An isoleucine in a loop of the target, a CoA-binding domain-containing protein, lies against several side chains of the starting nanobody. Nothing here is measured: every structure and every effect on binding is a computer prediction.

Target: MYMNDIDNNSDDELKRIYSLKNIAVVGMSPTEGKPSNYVPKYLIERGYNIIPVNPIYEEILGNKSYPKVSDIPYHVDIVDIFRKSEDVLPVVQDAILKNGIKVIWMQLGIHNKEAKEIAEKKDIGVIYNRCILKEHQRLF

Starting nanobody: QLQLVESGGGLVQAGGSMRLSCAASGSISGDVMGWHRQAPGKQRELVAAIIDDYTEIDDSVKGRFTISRDNTKNTVYLQMNSLKVEDTAVYYCARLIRGYKPRRYWGQGTQVTVSS

Predicted structure:
């Protein structure tokens, strides 16, 4: 809904979101060719601070990987999610334990209504079924 | 001494099923356990991994392979269904001990050959 009604005001909101630099990428992968690899790689190249979140790797693209968002000892602005829609809820339930999260971003093909609702009750913005890379390319 | 012993490999016809086992010395609770495979002339690639209740499965085998564990036996399993000739490889069990100084251990490997 939110992303399907894009206009000048929606683009202004997206531009404000892209001014936030600390992005936790849940489901980030070291495997070249996957969106969960080349999307965060694009953001690194544009000066974003990317924090991998994937419990099976100790690091990805030279950055320490954390098992969960709540394990990250630094401030996080955006949680960018590359998990199946049915697996999103526990990710968001964990993420909202951190103070200061501004946006939950569910990538292309990913939507979870319950996760969206709990995030919105905490006044966290939700973007779903959109590619953070493609929106960045369109606006910058 | 940390050891990983794979078993269950062998020859199977395409469309068939096979279960690999990896027995670890000592408790695997809290460790990342996984299966990698290496086909002739290719690099070793991750097939599946598990830590506690969290699993990841490579897209190439999703829906066909399942990883599981039994902490009472310190054993991890790879259930392989609907096998294809391209699944032919040496399958390696891997153990990653996370922490301040992470350590990774490999088994000796078990051959899986899928015939048409």
């Amino acid at each position: 809904m939110y992303m399907n009604d894009i206009d000048n005001n929606s683009d202004d909101e997206l531009k404000r979101i892209y001014s936030l630099k600390n992005i936790a990428v849940v489901g980030m992968s070291p495997t070249e060719g996957k969106p969960s690899n080349y999307v965060p790689k694009y953001l690194i190249e544009r000066g974003y601070n990317i924090i991998p979140v994937n419990p099976i790797y100790e690091e990805i693209l030279g950055n320490k990987s954390y098992p969960k968002v709540s394990d990250i000892p630094y401030h996080v602005d955006i949680v960018d999610i590359f998990r199946k829609s049915e697996d999103v809820l526990p990710v968001v339930q964990d993420a909202i334990l951190k103070n200061g999260i501004k946006v939950i971003w569910m990538q292309l093909g990913i939507h979870n209504k319950e996760a969206k609702e709990i995030a919105e009750k905490k006044d966290i913005g939700v973007i779903y079924n959109r590619c953070i890379l493609k929106e960045h390319q369109r606006l910058f | 001494q940390l050891q990983l012993v794979e078993s269950g490999g062998g020859l199977v016809q395409a469309g068939g099923s096979m279960r690999l086992s990896c027995a670890a010395s000592g408790s695997i609770s809290g460790d990342v356990m996984g299966w990698h495979r290496q086909a002739p002339g290719k690099q070793r690639e991750l097939v599946a991994a598990i830590i506690d209740d969290y699993t990841e499965i490579d897209d190439s085998v999703k829906g066909r392979f399942t990883i599981s564990r039994d902490n009472t036996k310190n054993t991890v399993y790879l259930q392989m269904n609907s096998l294809k000739v391209e699944d032919t490889a040496v399958y390696y069990c891997a153990r990653l001990i996370r922490g301040y100084k992470p350590r990774r251990y490999w088994g000796q490997g078990t051959q899986v050959t899928v015939s048409s």

Numbering runs sequentially along each chain, making that isoleucine target Ile56. Mutations are always in the binder, and each mutant is compared with the parent, the best design so far.

Problem: In CDR2, Tyr54 touches target Pro55, Ile56 and Arg83, hydrogen-bonding to the last. Binder Glu56 touches target Ile56 and hydrogen-bonds to Asn54. Does Tyr54Met/Glu56Ser give the target a stronger partner?

Solution: No, a weaker one is predicted, and the parent stays. No reliable pose emerges. Lost hydrogen bonds may contribute, but the two mutations cannot be judged separately.

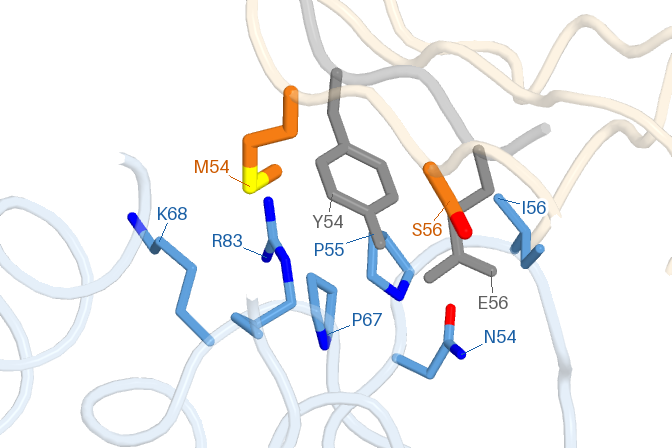
Tyr54Met/Glu56Ser, with old side chains gray, new ones orange, and target residues including Asn54, Pro55, Ile56 and Arg83 blue. These views use one predicted model apiece and draw its polar contacts as dashes; the description keeps to bonds found in a majority of the models.

Problem: Val32 in CDR1 rests against target Ile56, and Ile51 in CDR2 against target Pro55. Is Val32Ala/Ile51Val an upgrade for binding?

Solution: Yes, it is a predicted upgrade and becomes the parent. Both smaller residues keep their contacts, while binder Arg98 and Arg104 gain hydrogen bonds to the target backbone at Asn54 and Ile56, respectively. Less bulk may let the target loop settle closer.

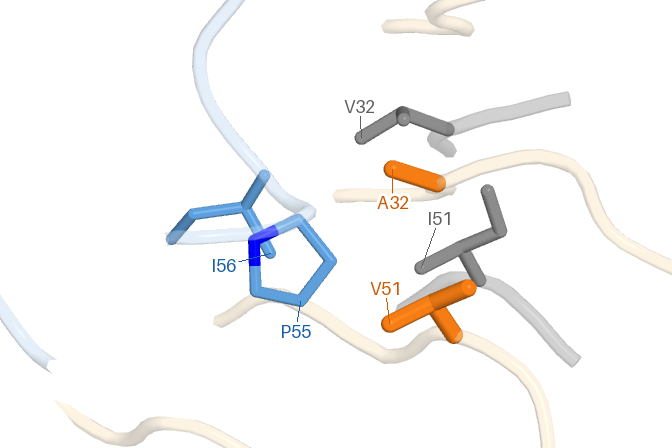
Val32Ala/Ile51Val beside target Pro55 and Ile56.

Problem: Arg104 in CDR3 hydrogen-bonds to the backbone of target Ile56 and forms a salt bridge with target Glu58. With Arg104Ile, does the binder hold on any differently?

Solution: Yes, it is predicted to lose hold, so the parent stays. Its placement is uncertain, but isoleucine's side chain can supply neither charge nor hydrogen bond, which probably explains the loss.

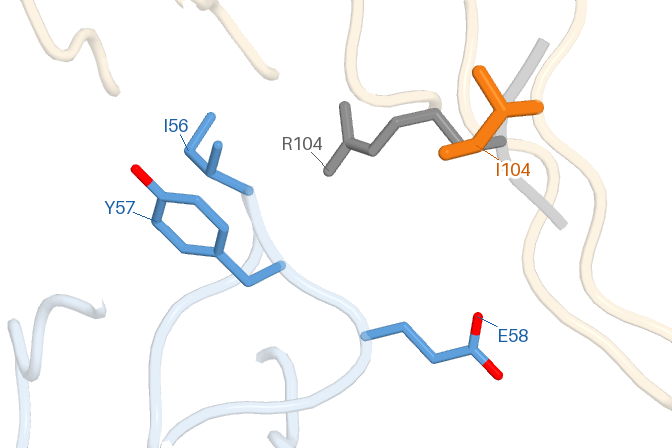
Arg104Ile beside target Ile56, Tyr57 and Glu58.

Problem: Binder Tyr54 now touches target Pro55 and Arg83, hydrogen-bonding to the latter, while binder Glu56 meets target Ile56. After Tyr54Ser/Glu56Val, does the binder attach better?

Solution: No, it attaches far less well in the model and is dropped. No dependable pose is found. Serine may be too short to replace the ring, though valine could also be responsible.

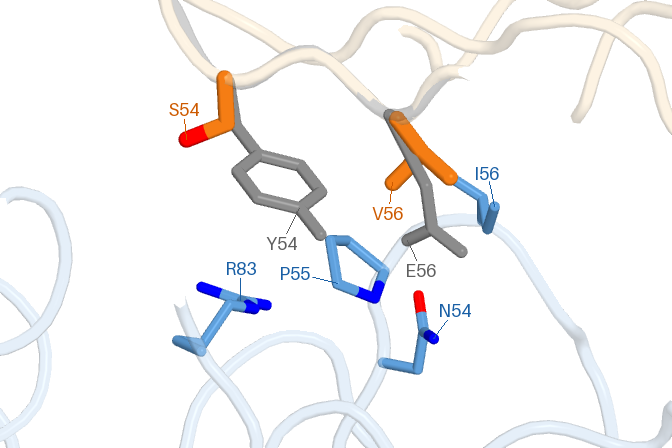
Tyr54Ser/Glu56Val laid onto the parent's pose, with target Asn54, Pro55, Ile56 and Arg83.

Problem: Arg98 in CDR3 hydrogen-bonds to the target backbone at Asn54, Pro55, Tyr57 and Ser65, and touches Pro67. Binder Tyr54 meets target Pro55 and Arg83. Characterise the binding outcome of Tyr54Gln/Arg98Leu.

Solution: Predicted binding is greatly impaired, and the parent stays. The mutant cannot be placed confidently. Leucine's side chain cannot hydrogen-bond and glutamine lacks a ring, so either change could be costly.

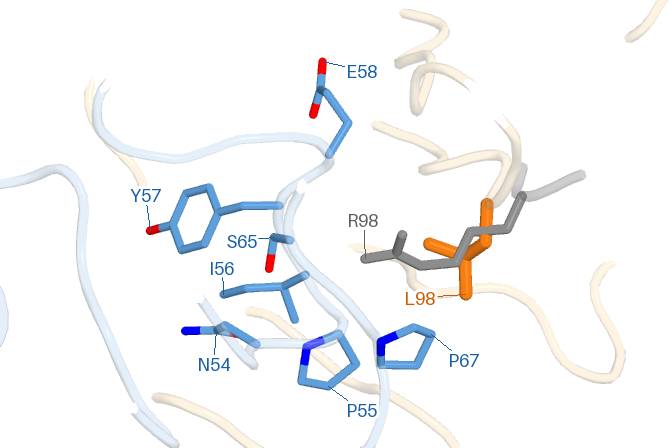
Arg98Leu laid onto the parent's pose, with target residues including Asn54, Pro55, Tyr57 and Ser65.

Problem: Binder Arg98 still has those backbone hydrogen bonds and its contact with target Pro67. Does Arg98Trp give the target a stronger partner?

Solution: Yes, a stronger partner is predicted, and it becomes the parent. Tryptophan keeps the hydrogen bond to the backbone of target Pro55 and lies against Pro55, Tyr57, Glu58, Ser65, Tyr66 and Pro67. Binder Leu96 also gains contact with target Ile56. The broad ring, with its own hydrogen-bond donor, apparently more than repays the lost bonds.

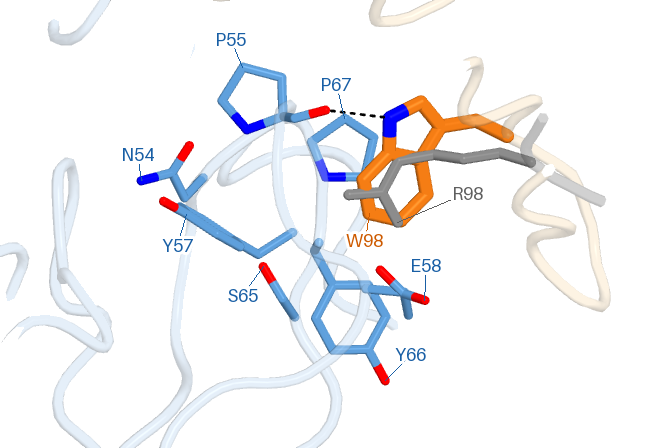
Arg98Trp among target Asn54, Pro55, Tyr57, Glu58, Ser65, Tyr66 and Pro67.

Problem: In CDR3, Leu96 sits against target Ile56, Tyr57 and Glu58, and Pro102 against target Glu58. Is Leu96Arg/Pro102Lys an upgrade?

Solution: No, it is a large predicted downgrade and is discarded. No trustworthy pose emerges, despite the added positive charges near target Glu58. Burying arginine or losing proline's stiffness may be to blame.

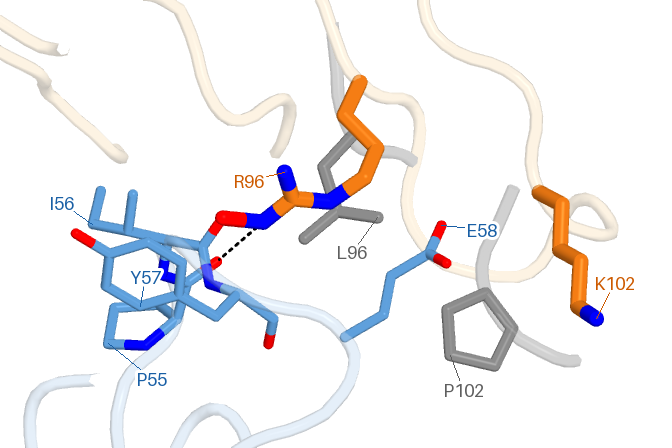
Leu96Arg/Pro102Lys beside target Pro55, Ile56, Tyr57 and Glu58.

Problem: Binder Glu56 touches target Ile56, while binder Arg104 bonds to that residue's backbone and pairs with target Glu58. With Glu56Asp/Arg104Tyr, does the binder hold on any differently?

Solution: Yes, its modelled hold is far weaker, and the parent stays. The pose is unresolved. Losing the salt bridge would fit the Arg104Ile result, although the shorter aspartate may add to the damage.

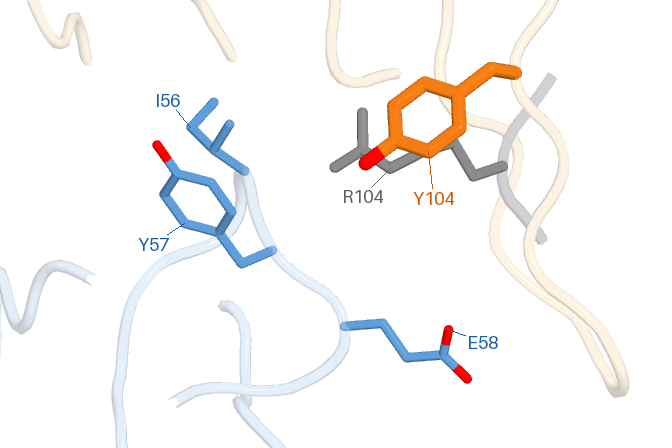
Arg104Tyr beside target Ile56, Tyr57 and Glu58.

Problem: Binder Val51 touches target Pro55, and binder Leu96 spans target Ile56, Tyr57 and Glu58. After Val51Tyr/Leu96Tyr, does the binder attach better?

Solution: No, it is predicted to attach far less well and is dropped. The pose changes, with Tyr51 on target Ile56 and Tyr96 on target Pro55 and Ile56. Together, the rings may be too bulky for the previous fit.

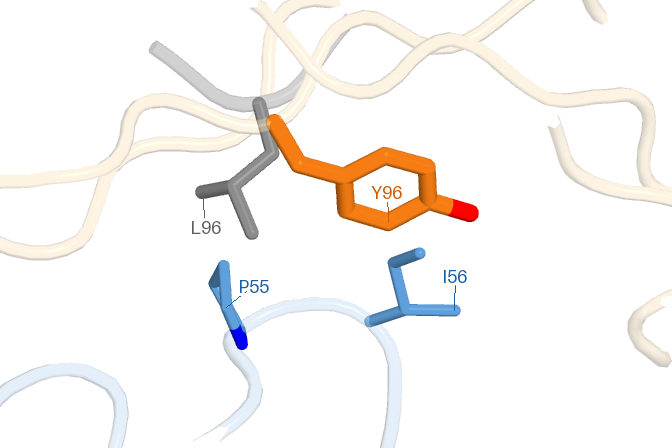
Leu96Tyr with target Pro55 and Ile56, the parent laid onto the mutant's pose.

Problem: Thr55 in CDR2 has no consistent target contact, and Tyr100 in CDR3 only grazes target Lys64. Characterise the binding outcome of Thr55Ile/Tyr100Lys.

Solution: Predicted binding improves, and this mutant becomes the parent. Ile55 likewise makes no lasting contact, and Lys100 just brushes target Lys64. The contacts do not explain the gain.

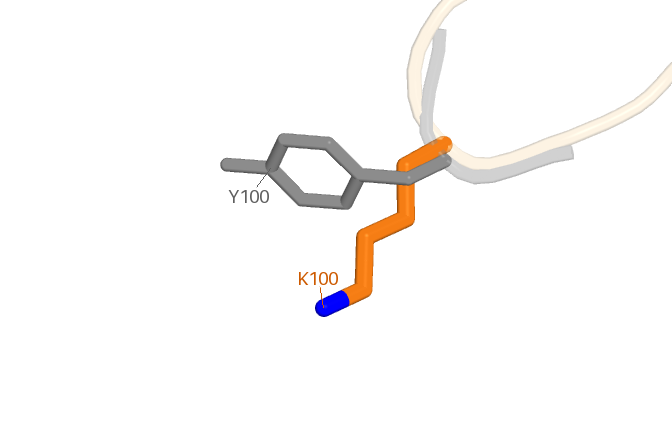
Tyr100Lys, with no target residue close enough to draw.

Problem: Binder Leu96 lies along target Ile56, Tyr57 and Glu58, while binder Arg104 bonds to target Ile56 and Glu58. Does Leu96Trp/Arg104Ser give the target a stronger partner?

Solution: No, a far weaker one is predicted, and the parent stays. No convincing pose appears. Serine cannot form the salt bridge, and tryptophan may crowd the target loop.

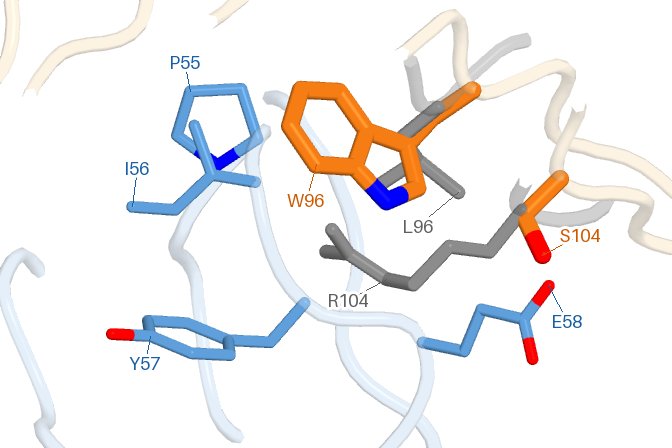
Leu96Trp/Arg104Ser beside target Pro55, Ile56, Tyr57 and Glu58.

Problem: Binder Ala32 now only skims target Pro55 and Ile56, while binder Leu96 contacts target Ile56, Tyr57 and Glu58. Is Ala32Tyr/Leu96Ile an upgrade?

Solution: No, it is a steep computed downgrade and is discarded. Its placement is unreliable. Tyrosine may not fit at position 32, or isoleucine's branching near the backbone may spoil the packing at 96.

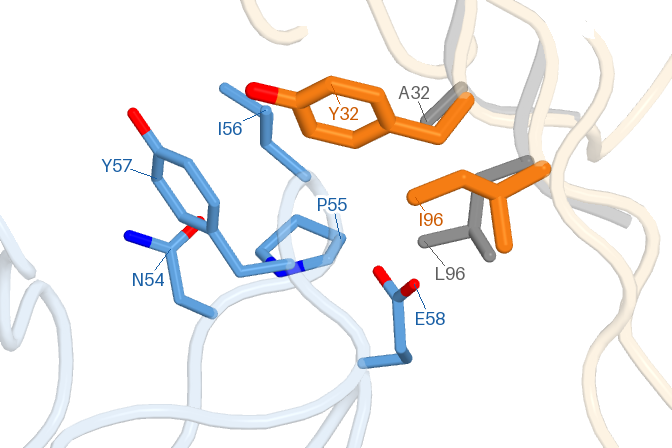
Ala32Tyr/Leu96Ile laid onto the parent's pose, with target Asn54 through Glu58.

Problem: Asp58 in CDR2, initially salt-bridged to target Lys34, now has no stable contact, and binder Lys100 grazes target Lys64. With Asp58Ile/Lys100Arg, does the binder hold on any differently?

Solution: Not really; the predicted hold is about the same, and the parent stays. Arg100 gains a backbone hydrogen bond with target Lys64, which seems to count for little at this edge of the interface.

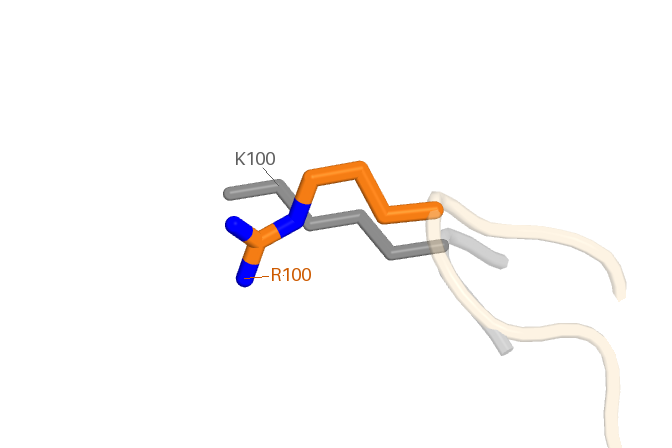
Lys100Arg, with no target residue near enough to show.

Problem: Binder Leu96 still rests against target Ile56, Tyr57 and Glu58. After Leu96Asn, does the binder attach better?

Solution: No, it attaches far less well in the prediction and is dropped. No reliable pose remains. Asparagine is close to leucine in size but polar, so this lone mutation suggests that the position needs hydrophobic packing.

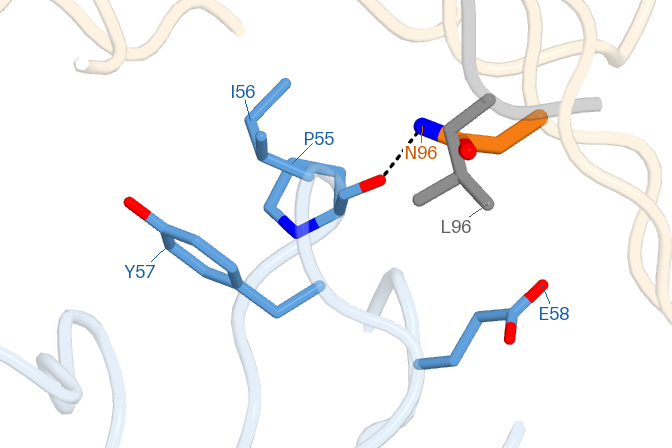
Leu96Asn beside target Pro55, Ile56, Tyr57 and Glu58.

Problem: Ile57 in the binder's CDR2 has no persistent target contact. Characterise the binding outcome of Ile57Tyr.

Solution: Predicted binding is essentially unchanged, and the parent stays. Binder Ala32 regains contact with target Ile56, but the new tyrosine finds no regular partner, which is probably why it is tolerated.

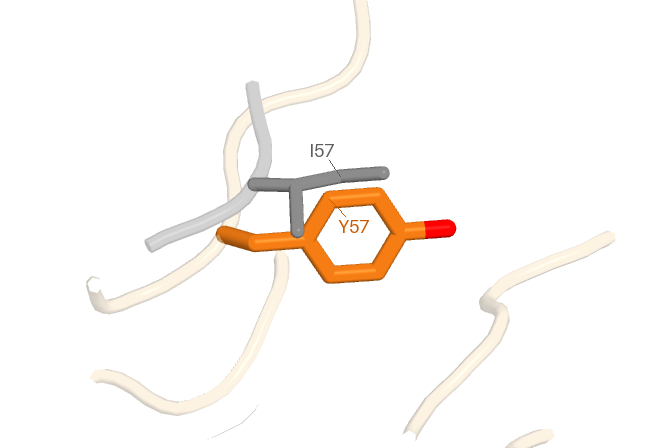
Ile57Tyr, with no target residue close enough to draw.

The best design overall carries Val32Ala/Ile51Val/Thr55Ile/Arg98Trp/Tyr100Lys. Its predicted binding is far better than that of the starting nanobody, with moderate confidence in the modelled interface.

Final nanobody: QLQLVESGGGLVQAGGSMRLSCAASGSISGDAMGWHRQAPGKQRELVAAIVDDYIEIDDSVKGRFTISRDNTKNTVYLQMNSLKVEDTAVYYCARLIWGKKPRRYWGQGTQVTVSS

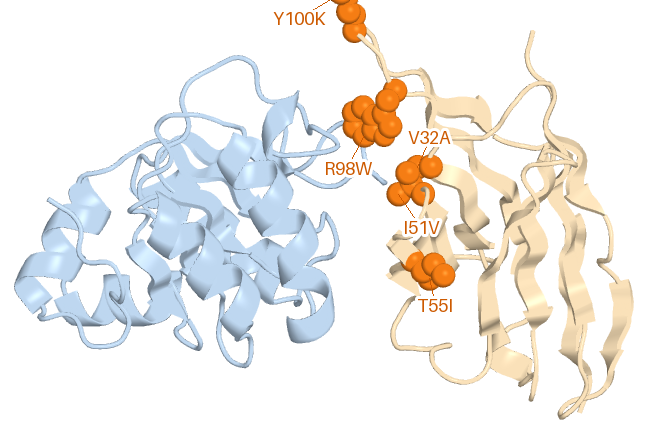
The final complex, with the target pale blue, the binder pale orange, and side chains that differ from the start as orange spheres.

Against this target, the predictions favor a binder that covers the loop stretches from Pro55 to Glu58 and from Ser65 to Pro67. The clearest preferences are in CDR3: tryptophan at 98 for broad packing and a backbone hydrogen bond, hydrophobic leucine at 96, and arginine at 104 to pair with target Glu58 and bond to the backbone of target Ile56. Binder Pro102 adds contact with target Glu58.

In CDR2, Ala49, Val51 and Glu56 surround target Pro55 and Ile56, while binder Tyr54 reaches target Ile56 and Arg83. On the evidence of paired mutations only, the predictions favor small side chains at binder positions 32 and 51, keeping Tyr54 and Glu56, and combining Ile55 with Lys100. They disfavor a polar residue at 96, loss of the charge at 104, and combinations that put large rings at 32, 51 or 96.